Scientist: The target is a DUF4031 domain-containing protein from Mycolicibacterium: MTVYVDDMRLPVRTGQHEVHWSQLLADSEIELHVFAARLGLGRHSARELESPIAHYEVNETMRRKALAAGAVAIGYLSPERAELIRRRRAATHVPVDSRVAAAIARTRSVDAQTG

The starting nanobody, numbered sequentially rather than by an antibody scheme, is: QVQLVESGGGLVQAGGSLRLSCAASGSTSSIILMGWYRQAPGKERELVAAIMVDGRTNYADSVKGRFTISRDNAKNTVYLQMNSLKPEDTAVYYCNFESYPRFRDRLEYIIYWGKGTPVTVSS

Folding the sequences together gives this model.
């Protein structure tokens, strides 16, 4: 359970149409990109990369696809979402000014494959 | 640039009430969420209450029934009415605004934090 889709549903007008945007998030940015690729989401939909709030924008149709593909529904106002962002913030600010710190950062990725 | 200014904190006896305010300066037409967090000494910052632009609200279980979040769209201000205060409500309270402004041809997601306002509830 490492990928989440929220219920922000921000209404944005595009010409005569209104789209409701929500956010696709994950425990790590690597997991986010892998999951988004499985849904057919391009990187043009990604926002705030390399930050605690890195996400993809999803409309209502893609939100349903994400849920069907195993994303966990998370409330935009939920404490679980706030905690996710807090954990991402702590991981994003980990110092990498040494080889040990850099090696630790690589091994903390859930998608990392090391032999 | 948006700056958030909290006010209304202070010292109050248990059972009392306080009303916190947080006003945004600058352009705020793209604000989608306003909220309050708190951090007690030795504890992690936790959500207290939040309100979205569409009126949806959420409260921490520990404050439900005692605290009420509201907003004044004309003033770009969020309020937290805190009733039946308890010593465990003692913390620094931070307001938080989330915005989704359009810059050029894309939306940007921006989070603003206030400096915090201390609340002390004496027994």
């Amino acid at each position: 359970m490492t990928v989440y889709v929220d219920d922000m549903r921000l209404p944005v007008r595009t010409g005569q149409h209104e789209v409701h945007w929500s956010q696709l998030l994950a425990d790590s940015e690597i997991e986010l990109h892998v999951f988004a690729a499985r849904l057919g989401l391009g990187r043009h939909s990604a926002r705030e990369l390399e930050s605690p709030i890195a996400h993809y924008e999803v409309n209502e149709t893609m939100r349903r696809k994400a849920l069907a593909a195993g994303a966990v529904a998370i409330g935009y106002l939920s404490p679980e979402r706030a905690e996710l962002i807090r954990r991402r913030r702590a991981a994003t600010h980990v110092p990498v000014d040494s080889r040990v710190a850099a090696a630790i950062a690589r091994t903390r990725s859930v998608d990392a494959q090391t032999g | 640039q948006v700056q958030l200014v909290e006010s209304g904190g202070g010292l109050v006896q248990a059972g009392g009430s306080l009303r916190l305010s947080c006003a945004a300066s600058g352009s705020t037409s793209s604000i989608i969420l306003m909220g309050w967090y708190r951090q007690a000494p030795g504890k992690e910052r936790e959500l207290v209450a939040a309100i979205m632009v569409d009126g949806r609200t959420n409260y921490a279980d520990s404050v439900k029934g005692r605290f009420t979040i509201s907003r004044d769209n004309a003033k770009n201000t969020v309020y937290l009415q805190m009733n039946s205060l308890k010593p465990e409500d003692t913390a620094v309270y931070y307001c938080n605004f989330e915005s989704y402004p359009r810059f050029r041809d894309r939306l940007e997601y921006i989070i603003y934090w206030g400096k915090g306002t201390p609340v002390t509830v004496s027994s």

Where does it sit?

Colleague: Its CDR loops cover a largely hydrophobic surface that includes the target's Met8, Leu10, Tyr76 and Leu77, with Asp7 offering a charge nearby. All structures and binding effects here are computed predictions, not measurements.

Scientist: In the first trial, does V53S/I111E bind more tightly or more loosely than the start?

Colleague: More tightly, by prediction, so it becomes the current lead. Position 53 in CDR2 makes no lasting contact either way, and 111 in CDR3 gives up touching the target's Ile53. The nanobody shifts, and its Tyr100 trades a hydrogen bond to target Glu57 for one to Gln23. Neither mutation can be credited alone.

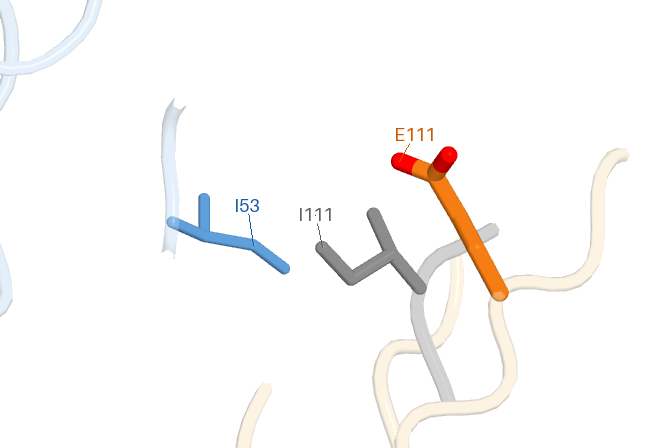
I111E near target Ile53, with the old side chain gray, the new one orange and target residues blue. These views use one predicted model apiece and draw its polar contacts as dashes; only those that persist from model to model count as bonds in the text.

Scientist: Where does Y100L land relative to the current lead?

Colleague: Far below it in predicted binding, with no reliable pose. This CDR3 tyrosine lies against the target's Met8 and Leu10 while bonding to Gln23. Leucine keeps the hydrophobicity but probably cannot replace the broad ring.

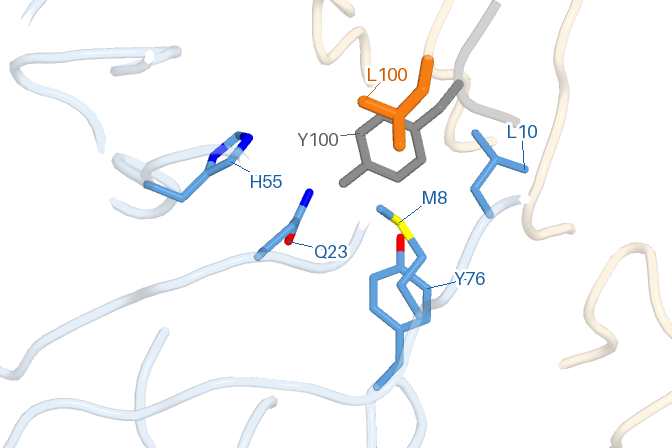
Y100L with target Met8, Leu10 and Gln23.

Scientist: Is S53Y/Y100W a stronger or weaker binder?

Colleague: Neither; it is predicted to be on par, so the lead stays. The new Tyr53 reaches the target's Leu10 and Pro11 and hydrogen-bonds to the backbone of Met8 and Arg9. Trp100 retains target Met8 and bonds to Tyr76. Another aromatic seems acceptable at 100, though the mutations could offset each other.

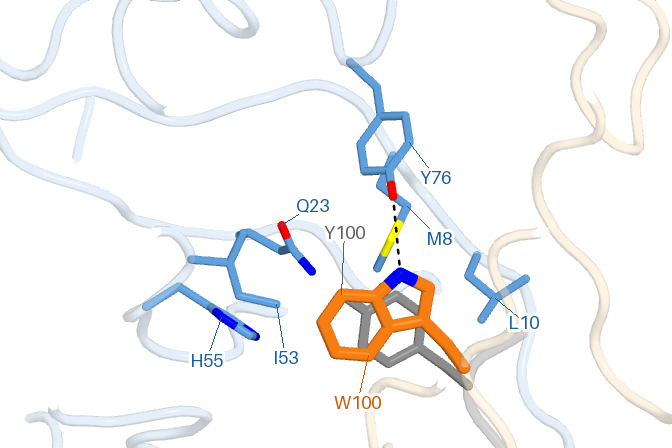
Y100W with target Met8, Gln23, His55 and Tyr76.

Scientist: Is L107I a stronger binder?

Colleague: No, it should bind about as well. In CDR3, leucine touches the target's Leu10, Val12, Trp21 and Glu57, while isoleucine keeps only Leu10 and Trp21. The lost contacts apparently matter little.

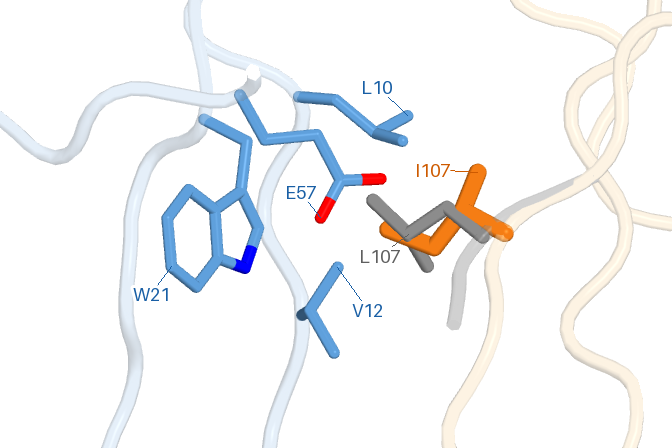
L107I with target Leu10, Val12, Trp21 and Glu57.

Scientist: Does I32H/R106P bind more tightly or more loosely?

Colleague: More loosely, the prediction says, and its placement is uncertain. The lead's Ile32 in CDR1 rests on target Met8 and Leu10, which may suit polar histidine poorly. Proline removes a like-charge pairing with target Arg47 but constrains CDR3. Either could be responsible.

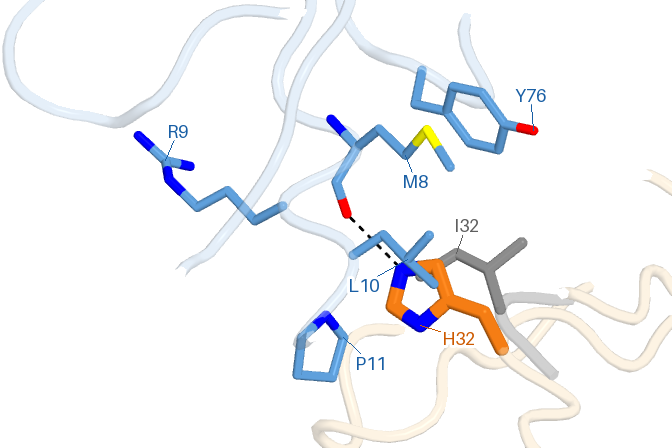
I32H with target Met8, Leu10 and Tyr76.

Scientist: Where does N58S land?

Colleague: On par in the predictions. This CDR2 residue loses its hydrogen bond to the backbone of target Leu77 but still leans on that leucine. The binder's Arg106 finds the backbone of target His44, possibly compensating.

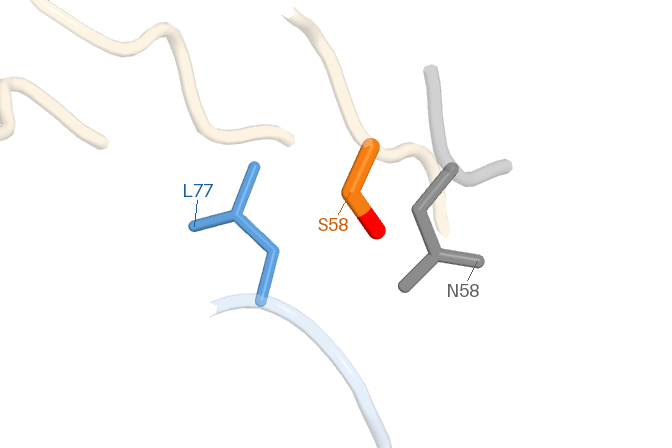
N58S with target Leu77.

Scientist: Is L33V/L107I stronger or weaker?

Colleague: Stronger, as modelled, and it becomes the current lead. In CDR1, Val33 touches target Tyr76 as well as Leu77, while Ile107 keeps only Leu10. The binder's Ala50 now meets Leu77, and Tyr100 bonds to Tyr76. Since L107I alone is neutral, the shorter valine probably helps the nanobody settle, alone or through the pairing.

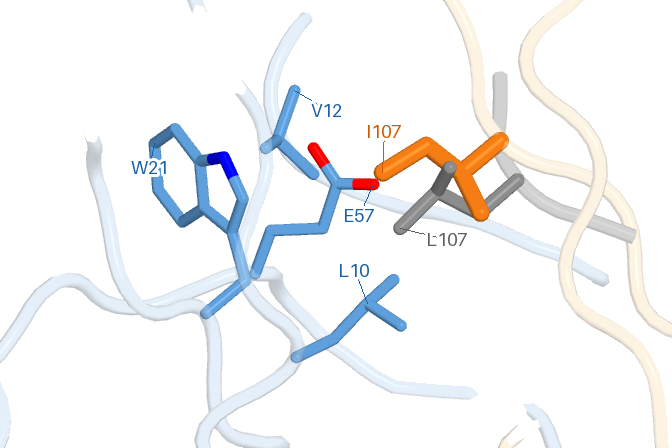
L107I with target Leu10, Val12, Trp21 and Glu57.

Scientist: Is R102Y a stronger binder?

Colleague: No, predicted binding is about the same. The CDR3 arginine only grazes target Val12, whereas tyrosine lies against Val12 and Thr14. But the binder's Ile32 and Tyr109 lose hydrophobic contacts, perhaps cancelling the gain.

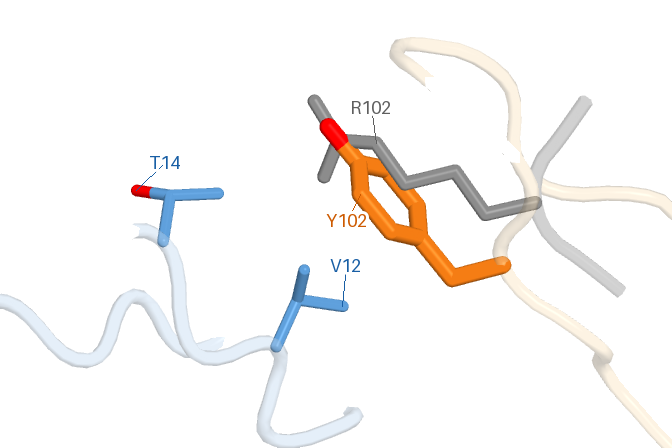
R102Y with target Val12 and Thr14.

Scientist: Does Y100P/E108Y bind more tightly or more loosely?

Colleague: More loosely, by prediction. Proline keeps target Leu10 but loses Met8 and the hydrogen bonds to Gln23 and Tyr76. Tyr108, also in CDR3, gains contact with target Glu48. Losing the aromatic at 100 is a plausible cause, though it isn't isolated here.

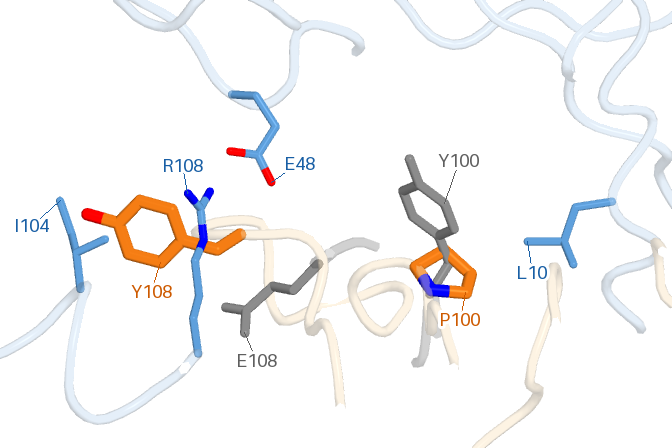
Y100P/E108Y with target Leu10 and Glu48, the old binder laid onto the new pose.

Scientist: Where does E98S land?

Colleague: Below the current lead in computed binding. This CDR3 glutamate hydrogen-bonds to target Tyr76, and serine seems too short to reach. The binder's Tyr100 also loses its bond to Tyr76, suggesting that Glu98 organizes this polar cluster.

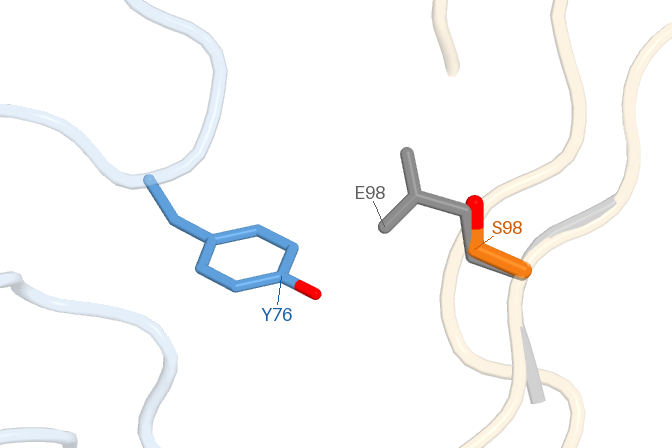
E98S with target Tyr76.

Scientist: Is T57S/Y100F stronger or weaker?

Colleague: Neither, according to the prediction. Position 57 in CDR2 only brushes target Leu77 either way. Phe100 gives up the tyrosine's hydrogen bonds but still covers target Met8 and Leu10, so the ring appears to matter more than the hydroxyl.

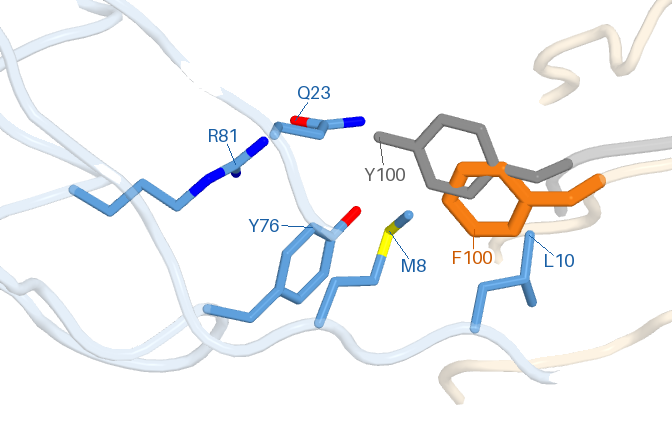
Y100F with target Met8, Leu10, Gln23 and Tyr76.

Scientist: Is A50W/E98F a stronger binder?

Colleague: No, it is predicted to be far weaker, with no dependable pose. Ala50 in CDR2 sits against target Leu77, where tryptophan may not fit, and phenylalanine cannot reproduce Glu98's hydrogen bond to target Tyr76. Both could contribute.

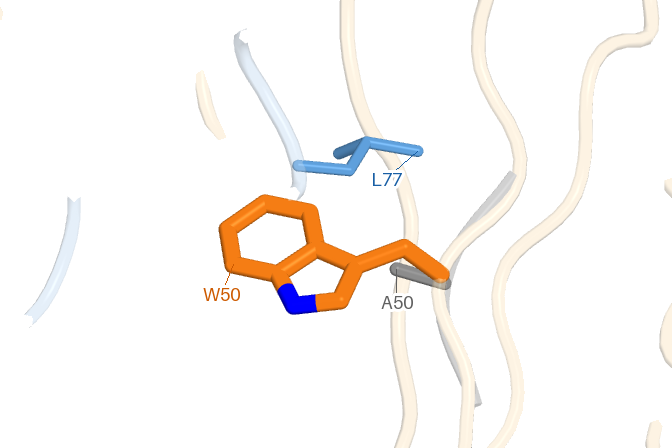
A50W with target Leu77, the variant laid onto the earlier design's pose.

Scientist: Does R56L/Y109F bind more tightly or more loosely?

Colleague: Far more loosely, as computed, and again no arrangement is convincing. Arg56 in CDR2 forms a salt bridge with target Asp7 and bonds to the backbone of Asp7 and Met8, which leucine's side chain cannot do. Tyr109 in CDR3 touches target Ile53 and bonds to Glu48 through backbone, both feasible for phenylalanine. That makes R56L the likelier cause.

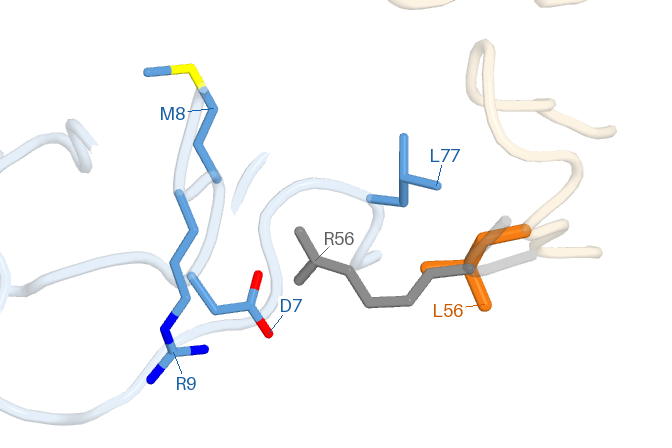
R56L with target Asp7, Met8 and Arg9.

Scientist: Where does I110D land?

Colleague: Far above the current lead in predicted binding, and it takes over. Neither residue at this CDR3 position makes a lasting target contact. The nanobody shifts, bringing its framework Tyr37 against the target's helical Ala102 and Ala105, with a hydrogen bond to Arg106. The benefit looks indirect; the contacts don't explain why aspartate prompts it.

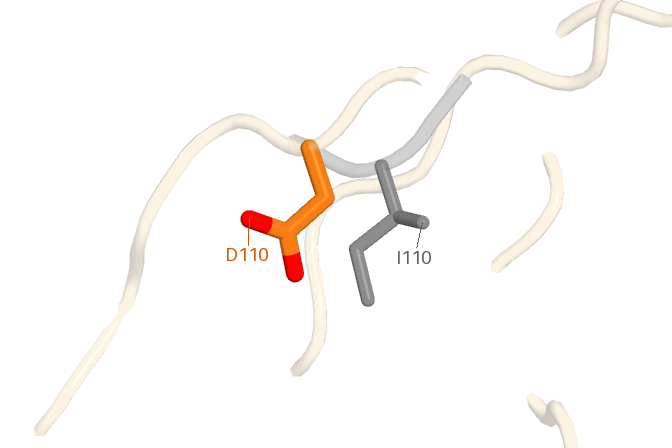
I110D, with no target residue close enough to be drawn.

Scientist: Is N58G stronger or weaker?

Colleague: Weaker, by prediction. Glycine loses the hydrogen bond and nearly all contact with target Leu77, and the binder's Tyr37 leaves the helix alanines. Since serine is tolerated in an earlier lead, having a side chain against Leu77 may matter more than the bond.

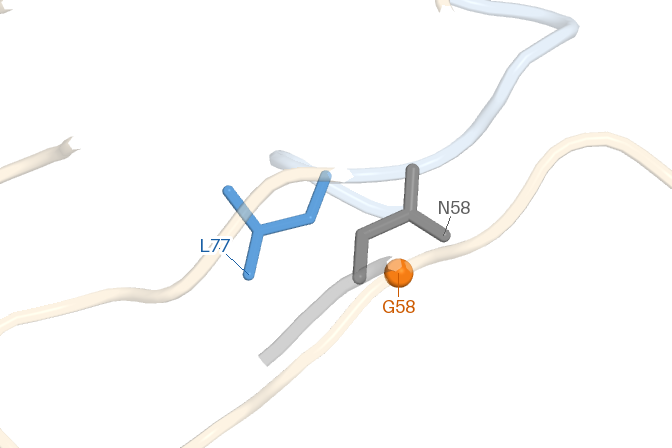
N58G with target Leu77.

Scientist: Is R56H/R102M a stronger binder?

Colleague: No, it is expected to be far weaker. His56 loses the salt bridge and backbone bonds around target Asp7. Met102 still touches target Val12 but forfeits the salt bridge that Arg102 makes with Glu57 in this lead. Either loss could hurt, although both variants lacking Arg56 fare very poorly.

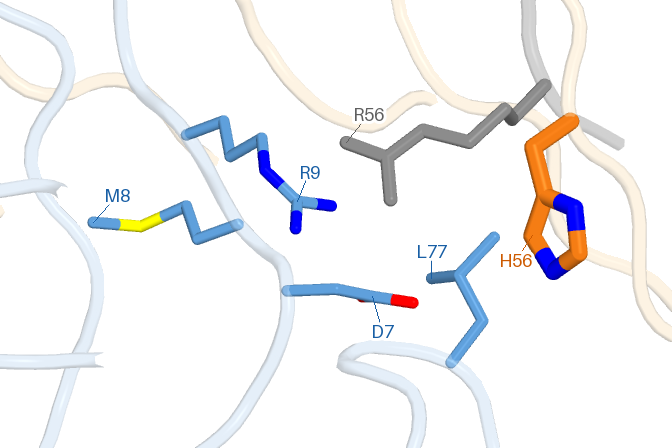
R56H with target Asp7, Met8 and Leu77.

Scientist: Does E98F/E108Y bind more tightly or more loosely?

Colleague: Far more loosely in the prediction, without a trustworthy pose. The binder's Glu98 now pairs with target Arg106 as well as bonding to Tyr76, and phenylalanine can replace neither link. Glu108 only skims target Glu48, so I suspect E98F, without being able to separate the two.

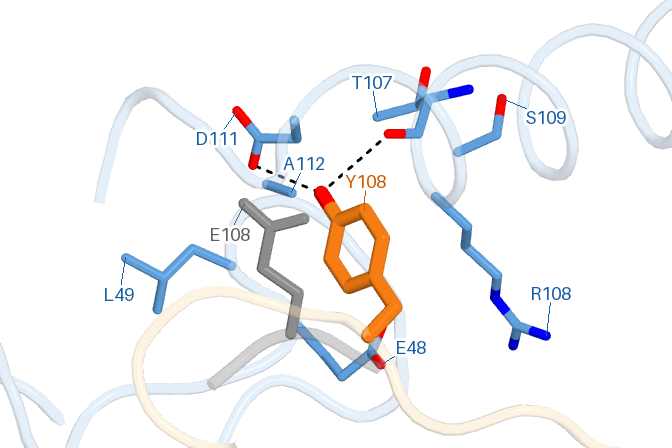
E108Y with target Glu48, Leu49 and Arg108.

Scientist: Where does I32A/I107A land?

Colleague: Far below, as predicted. Ala32 loses target Met8 and scarcely reaches Leu10, while Ala107 hardly meets target Arg47, the isoleucine's partner in this lead. The binder's Tyr37 also loses its helix contacts. Removing hydrophobic bulk probably loosens the fit, though each mutation's share is unknown.

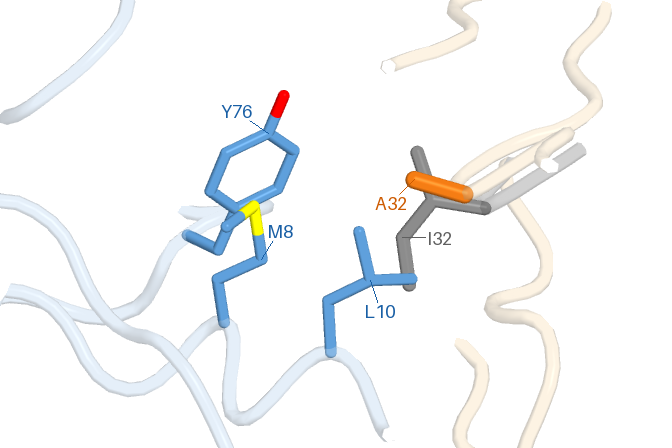
I32A with target Met8, Leu10 and Tyr76.

Scientist: Which design is best overall?

Colleague: The one carrying L33V/V53S/L107I/I110D/I111E, predicted to bind far better than the start: QVQLVESGGGLVQAGGSLRLSCAASGSTSSIIVMGWYRQAPGKERELVAAIMSDGRTNYADSVKGRFTISRDNAKNTVYLQMNSLKPEDTAVYYCNFESYPRFRDRIEYDEYWGKGTPVTVSS

Its interface is confidently modelled. Glu111, initially without a partner, now lies along the target's Arg99 to Ala102 and hydrogen-bonds to the backbone of Ala101 through Ala103.

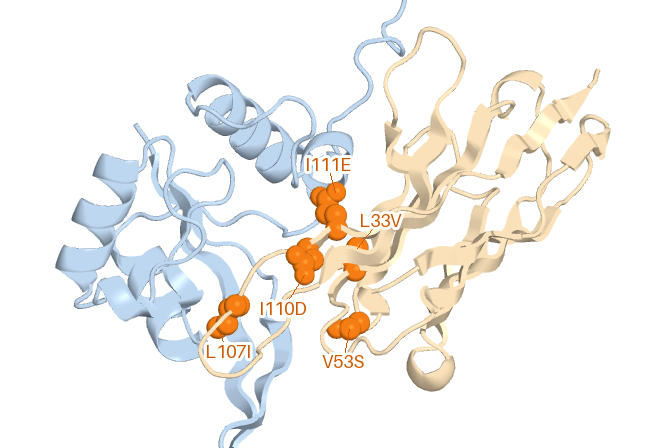
The final complex, target pale blue and binder pale orange, with side chains that differ from the start as orange spheres.

Scientist: So what does this target want from a binder?

Colleague: The predictions favor hydrophobic cover for its Met8, Leu10, Tyr76 and Leu77, supplied by the binder's Ile32, a compact Val33 and an aromatic at 100. They favor polar anchors too: Arg56 facing target Asp7, Glu98 facing target Tyr76 and Arg106, and asparagine or serine at 58 beside target Leu77. Aspartate at 110 accompanies a pose in which the binder's Tyr37 and Glu111 engage the target's helix.

They argue against losing the ring at 100, replacing Glu98, or putting glycine at 58. On evidence from paired mutations only, it also seems best to avoid replacing Arg56, crowding position 50, or shrinking Ile32 and Ile107 together.